# Designing a minibinder for a Maricaulis HEAT repeat protein

The target is a HEAT repeat domain-containing protein from Maricaulis, possibly a single domain of it. Its binding site is mostly helical and combines nonpolar, polar and charged side chains.

Target sequence: MTTKLEPLDIVSLAMECESLDDLTPVLEQAAASQDPWVINAGILAIGHAARRFKSFPLAMKQSLWSRVHDFPDHASNLRGTCLTAQDDIDHFKAKGI

Starting binder, 66 residues: SFEEILKKLAKSKNPQIRNLAKHMIYLIKQLREAIEKGDEYDTKNIAMLLSQLIEKLIIRLIEDAQ

Folding the sequences together gives this model.
């Protein structure tokens, strides 16, 4: 059977990766997921990218944020996590690339 | 207790600290409910989210103290 992408693996990669290029393929997988906790982890990862690299992959942010409306408000705290990640983008003055 | 500390921080004049604290208070309530239901997946993921927010809160508190 296929190995599932785990939320903690996404967050761990965002905290440890050497570059945005390492992160982007995992964010693409996260944005396509039907598990709101995987999408939540992808959104957290954007915040980590903003903090660590002062930049983030704009197309992946747009894809992840668009998924919020696919789920009930409290299924995985997606709206709250979007606000948290946006606060990181603003705080660290990160640029979408 | 940690929850009592968060309640004090939810009254902070710093809006980032205030909003983080309010968000974390909500998540602690959700964590207790997930544990009571035996929902191991939600429990694990809420705990992971809280750990991420704790790190942010500490950074904001250090910055605010300067």
């Amino acid at each position: 059977m296929t190995t599932k992408l785990e939320p903690l693996d996404i967050v761990s990669l965002a905290m440890e990766c050497e570059s945005l290029d390492d992160l982007t393929p995992v964010l693409e997988q996260a944005a396509a997921s039907q598990d709101p906790w995987v999408i939540n982890a992808g959104i957290l990862a954007i915040g980590h990218a903003a903090r660590r690299f002062k930049s983030f992959p704009l197309a992946m942010k747009q894809s992840l944020w668009s998924r919020v409306h696919d789920f009930p408000d409290h299924a995985s705290n997606l709206r709250g996590t979007c606000l948290t990640a946006q606060d990181d983008i603003d705080h660290f003055k990160a640029k979408g690339i | 207790s940690f929850e009592e500390i968060l309640k004090k921080l939810a009254k902070s004049k710093n809006p980032q600290i205030r909003n983080l604290a309010k968000h974390m208070i909500y998540l602690i309530k959700q964590l207790r409910e997930a544990i009571e239901k035996g929902d191991e997946y939600d429990t694990k993921n809420i705990a992971m989210l809280l750990s991420q927010l704790i790190e942010k809160l500490i950074i904001r508190l250090i910055e605010d103290a300067q």

The binder's third helix runs from target Trp37 past Val11 and Leu44 to Asp87 and Asp88, while its second helix meets target Asn77. All structures and outcomes here are computed predictions, which no experiment has verified. Each design is made from the best so far, called the reference, and its mutations are carried forward only if it replaces that reference.

1. H23Y replaces a histidine that hydrogen-bonds to target Asn77 and rests on Gly80, while E63N replaces a glutamate bonded to target His91. The calculation strongly disfavors the pair. Binder Asn63 keeps its bond, but Tyr23 only grazes the target and the pose shifts, suggesting that the larger ring fits poorly.

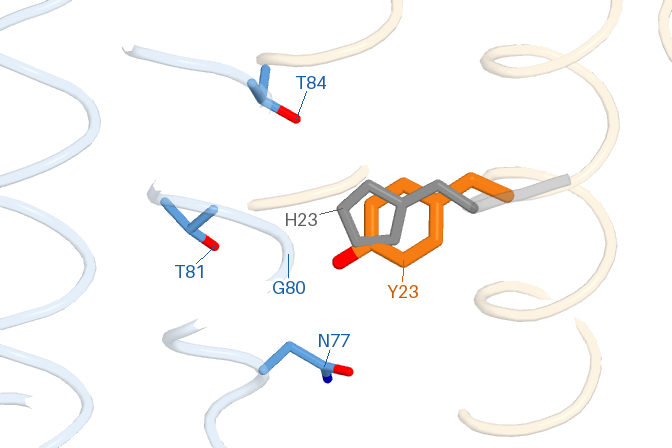
H23Y is shown with the old side chain gray, the new one orange, and target Asn77, Gly80, Thr81 and Thr84 blue. Dashes in these pictures mark polar contacts in a single prediction; only those that persist from model to model count as bonds in the text.

2. Q16R changes a second-helix glutamine that scarcely reaches target Asp87. Predicted affinity increases, making this the reference. The arginine forms a salt bridge with target Asp87 and a hydrogen bond with His91; its length and charge probably suit this acidic patch.

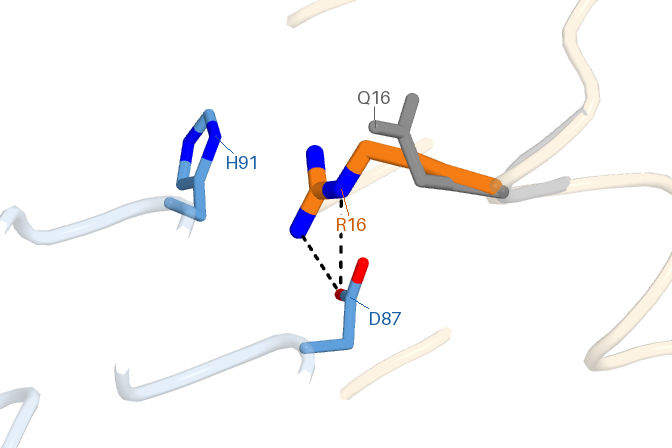
Q16R is shown beside target Asp87 and His91.

3. N45M, Q52Y and E55I alter the third helix. Binder Asn45 touches target Trp37, Gln52 lies against Val11 and Leu44 while bonding to His48, and Glu55 grazes Met15. The predicted loss is large. Met45 reaches target Pro7, Ile55 has no stable partner, and Tyr52 trades target Leu44 and His48 for Leu8 and Met15, perhaps loosening the center of the interface.

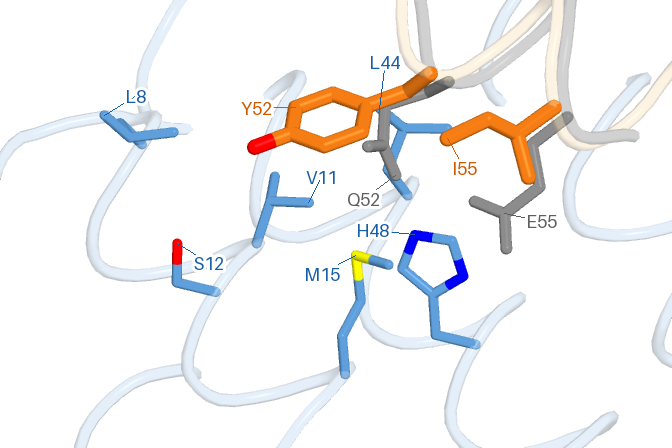
Q52Y and E55I appear with target Leu8, Val11, Met15, Leu44 and His48.

4. H23N and Y26G shrink the histidine bonded to target Asn77 and a tyrosine that brushes it. Predicted affinity is essentially unchanged, and the reference stays. Binder Asn23 preserves the hydrogen bond, which may suffice here, while Gly26 makes no lasting contact.

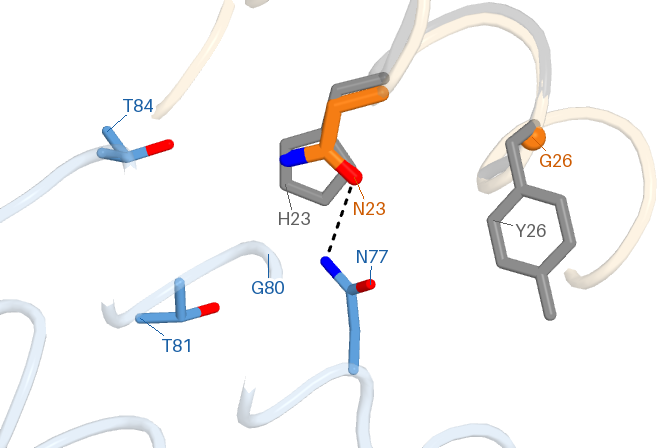
H23N and Y26G are drawn near target Asn77 and Gly80.

5. L27M replaces a leucine against target Asn77, and M48K a methionine against target Val11 and Leu44. The predicted effect is neutral, so neither is kept. Binder Met27 maintains its contact, whereas Lys48 merely skims target Leu8, suggesting that the packing of Met48 is dispensable.

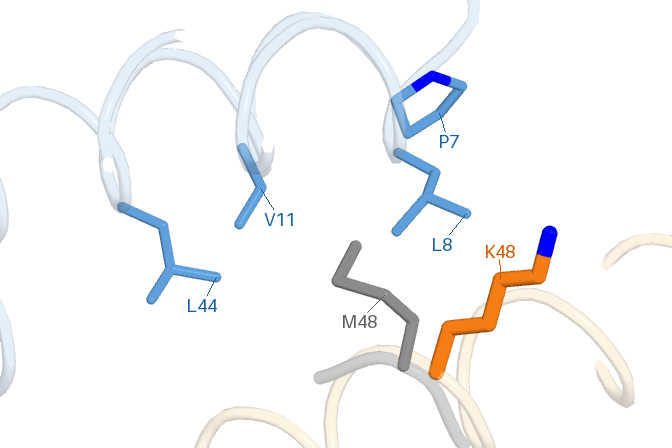
M48K is shown with target Pro7, Leu8, Val11 and Leu44.

6. L49F enlarges a leucine lying among target Trp37, Leu44 and Asn77. Predicted affinity decreases. The ring meets target Asn40, Leu44 and Thr81, while binder Met48 moves from Leu44 to Leu8, possibly a sign of crowding in this setting.

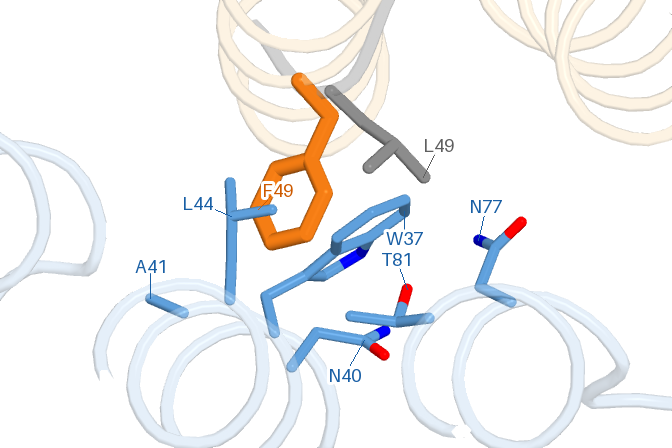
L49F appears among target Trp37, Asn40, Leu44, Asn77 and Thr81.

7. M48W changes the methionine on target Val11 and Leu44, and E63Q the glutamate bonded to target His91. The design underperforms badly in silico. Gln63 retains the bond, and Trp48 contacts target Pro7, Leu8, Val11 and Ala41. Binder Leu49 loses target Leu44, so the bulky indole may disturb its neighbor.

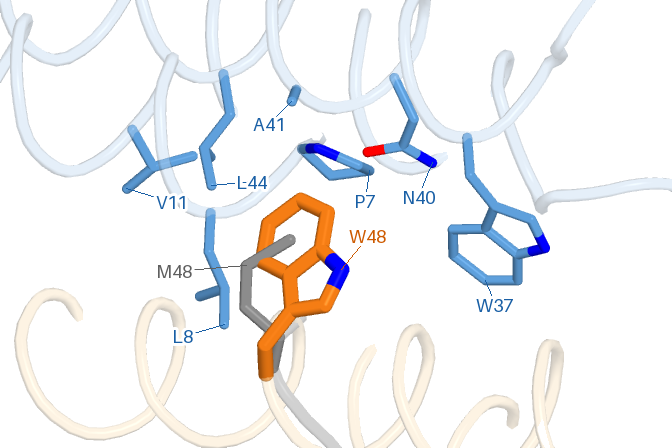
M48W is drawn with target Pro7, Leu8, Val11, Ala41 and Leu44.

8. Q52V shortens the glutamine spanning target Val11, Leu44 and His48. The predicted effect is negative. Valine touches only Leu44, apparently lacking the reach this position needs.

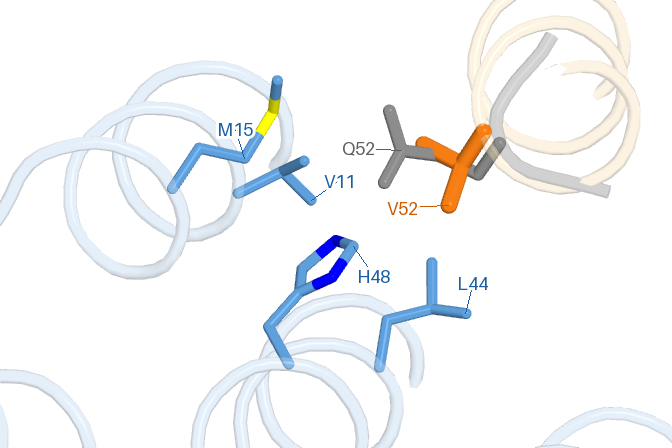
Q52V is shown facing target Val11, Met15, Leu44 and His48.

9. L53F replaces a leucine resting on target Thr84. The calculation shows no clear preference, and the reference stands. Phenylalanine rests on the same threonine, so its extra bulk seems tolerated but unused.

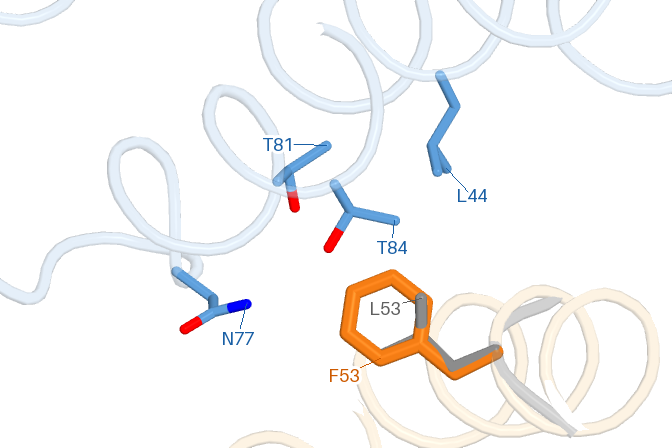
L53F appears near target Leu44, Thr81 and Thr84.

10. L27N, Q52K and E55R replace, respectively, the leucine on target Asn77, the glutamine on Val11, Leu44 and His48, and the glutamate near Met15. A predicted gain carries all three into the reference. Asn27 hydrogen-bonds to target Asn77, Lys52 keeps the Val11 and Leu44 contacts, and Arg55 still only grazes Met15. Binder His23 also gains a bond to the backbone of target Thr81. Better polar pairing may contribute, although no mutation is tested alone.

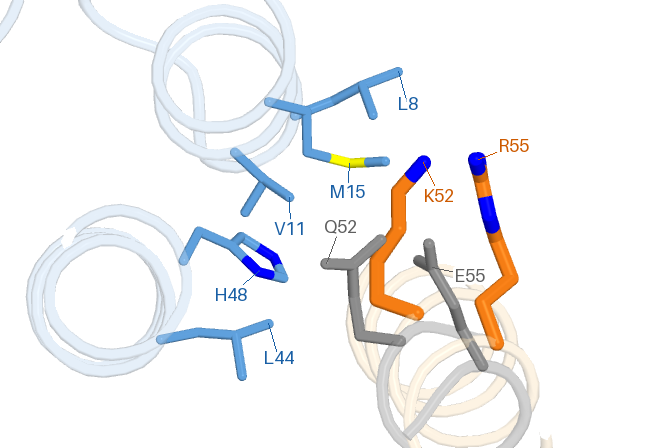
Q52K and E55R are shown with target Val11, Met15, Leu44 and His48.

11. P15K replaces a second-helix proline in marginal contact with target Asp87. The mutation is disfavored by the calculation. Lysine's contact is equally marginal, so the contacts leave this result unexplained.

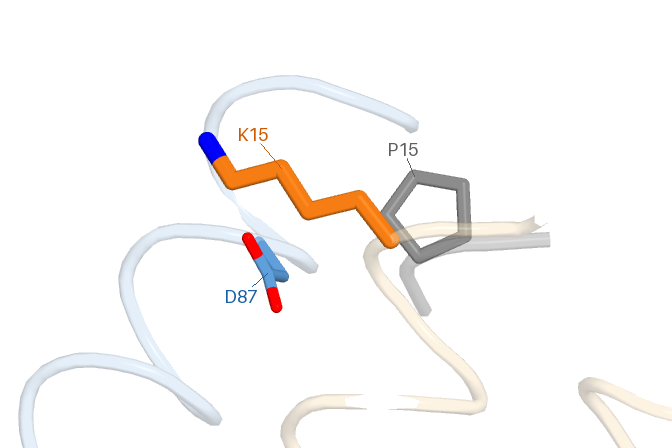
P15K is drawn beside target Asp87.

12. P15Q changes the same proline, R16I the arginine now engaging target Asp87, Asp88 and His91, and I46N an isoleucine on target Trp37. Together they bring a predicted loss. Gln15 has no steady partner, Ile16 touches only Asp87, and Asn46 stays on Trp37. Losing the arginine's salt bridge is a plausible cause, though hydrogen bonds from binder His23 and Asn27 also change.

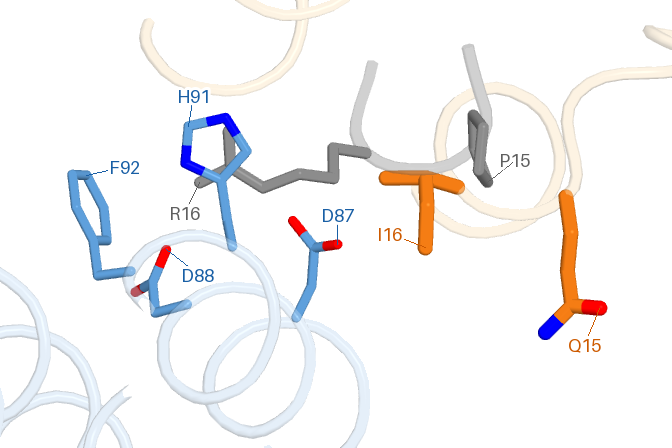
R16I and P15Q appear with target Asp87, Asp88 and His91.

13. L49F returns alongside K56M. Binder Leu49 now sits loosely near target Trp37 and Leu44, while Lys56 bonds to target His48, touches Thr84 and pairs with Asp88. The design outperforms the reference in silico and replaces it. Phe49 nestles against target Trp37, Asn40, Leu44 and Thr81, and Met56 against Leu44, His48 and Thr84. Binder Glu63 gains a salt bridge to target Arg51. Since L49F alone is disfavored in design 6, the ring's value probably depends on its neighbors.

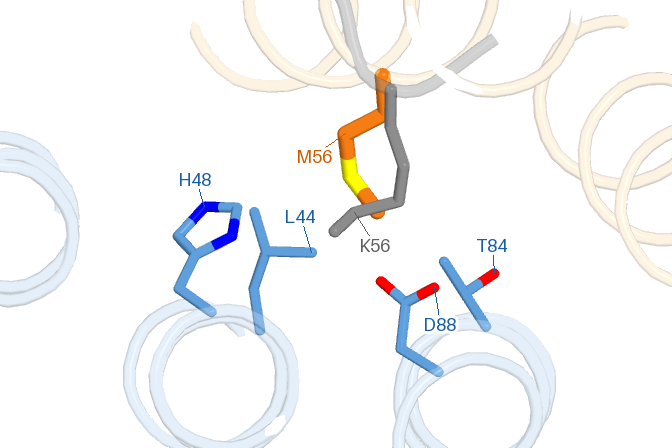
K56M is shown among target Leu44, His48, Thr84 and Asp88.

14. E63F removes the glutamate paired with target Arg51. Predicted affinity decreases sharply. Phenylalanine finds no stable contact, and the missing salt bridge likely matters, particularly as binder Arg60 places a like charge near Arg51.

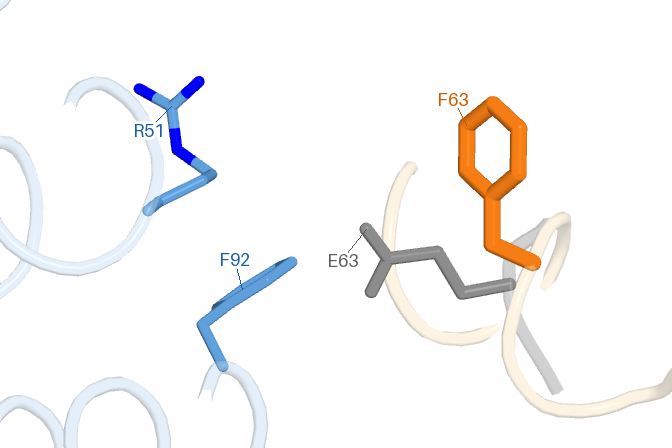
E63F is drawn with target Arg51 and Phe92.

15. Y41R replaces a tyrosine that bonds to target Asp35 and leans on Trp37, and F49M replaces the ring beside target Trp37 and Leu44. The predicted effect is strongly negative. Arg41 forms a salt bridge with Asp35, and Met49 keeps the ring's other partners, but neither lies against Trp37. Uncovering that tryptophan may be the cost.

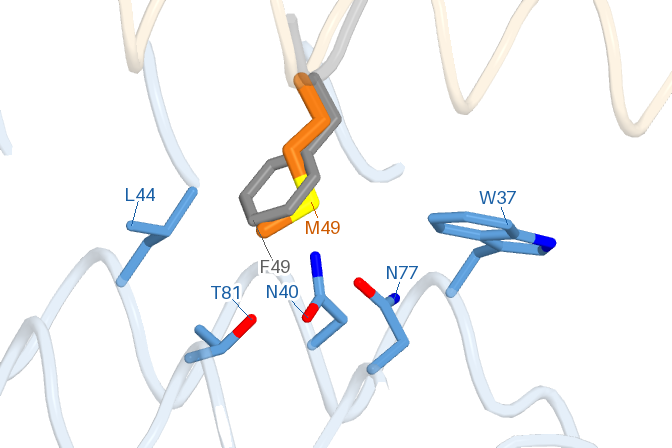
F49M appears with target Trp37, Asn40, Leu44 and Thr81.

16. P15K changes the proline near target Asp87, while M56K replaces the methionine on target Leu44, His48 and Thr84. Predicted affinity holds about level, and neither is adopted. Lys15 now pairs with Asp87, and Lys56 regains its bonds to target His48 and Asp88. These polar contacts may offset the lost methionine packing.

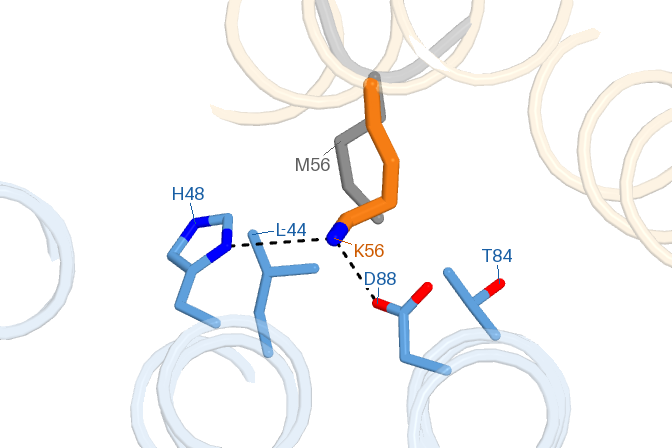
M56K is shown beside target Leu44, His48, Thr84 and Asp88.

17. D42Q, K52F and R60H replace an aspartate bonded to target Trp37, a lysine on target Val11, and an arginine linked to target Asp88 and the Thr84 backbone. The calculation heavily disfavors the combination. It yields no reliable pose, so contacts cannot explain the result.

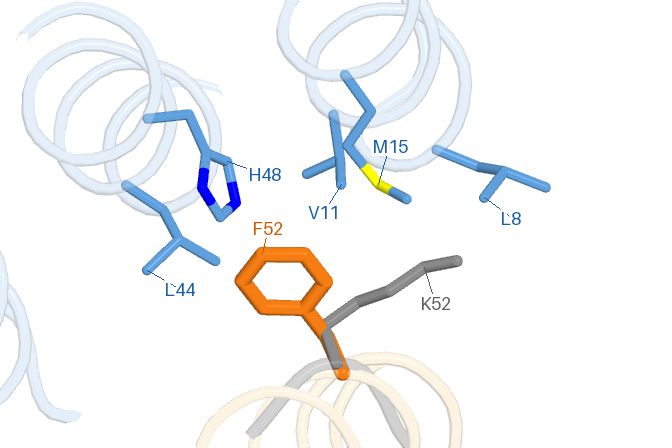
K52F is drawn near target Val11, Met15, Leu44 and His48.

18. K52M changes the lysine on target Val11, and M56Q the methionine on target Leu44, His48 and Thr84. A large predicted loss follows. Met52 contacts target Pro7, Leu8 and Val11, while Gln56 hydrogen-bonds to His48 and Asp88. Glutamine supplies neither methionine's packing nor lysine's salt bridge, which may matter, but either mutation could be responsible.

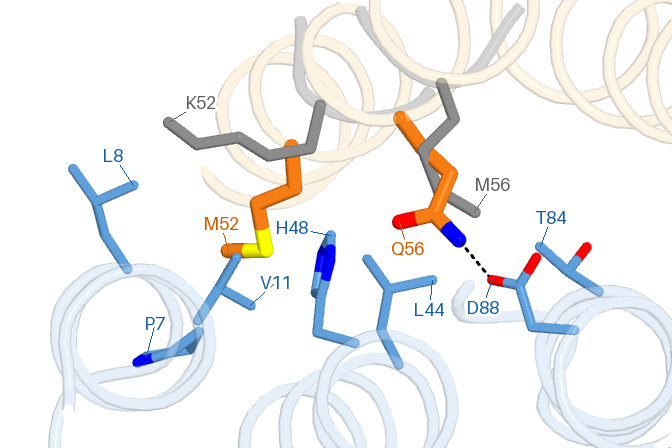
M56Q and K52M appear with target Pro7, Leu8, Val11, Leu44, His48 and Asp88.

Design 13 is the best overall, with a large predicted gain over the start. It carries Q16R, L27N, L49F, Q52K, E55R and K56M.

Final sequence: SFEEILKKLAKSKNPRIRNLAKHMIYNIKQLREAIEKGDEYDTKNIAMFLSKLIRMLIIRLIEDAQ

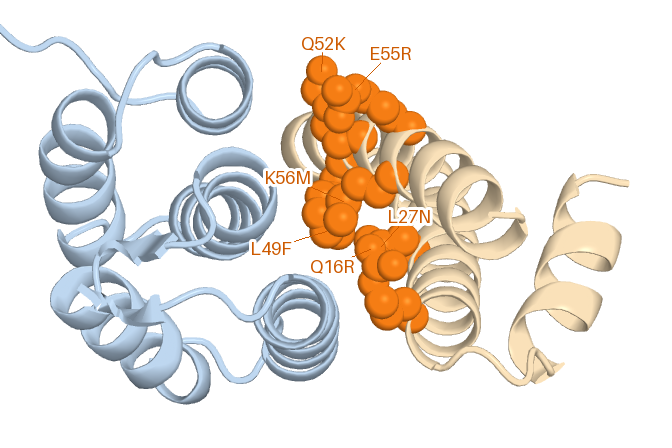
The final complex shows the target in pale blue and the binder in pale orange, with mutated side chains as orange spheres.

The predictions favor a binder that covers target Trp37 and Leu44 and surrounds that nonpolar patch with matched polar groups. Binder Tyr41, Asp42, Asn45 and Ile46 gather around the tryptophan. Position 49 suits a hydrophobic residue, with phenylalanine favored only alongside other changes. Position 52 suits a long, flexible side chain with a polar tip, and position 56 accepts methionine or lysine.

At the edges, the predictions favor arginine at binder position 16, the only gain isolated to a single mutation, which joins Arg60 at the target's Asp87 and Asp88 patch. They also favor glutamate at 63 opposite target Arg51, and modestly sized hydrogen-bonding residues at 23 and 27 near target Asn77 and Thr81. They disfavor valine at 52 and phenylalanine at 63. Less certainly, because these mutations come in combinations, they argue against tyrosine at 23, bulky aromatics at 48 or 52, and giving up the rings against target Trp37.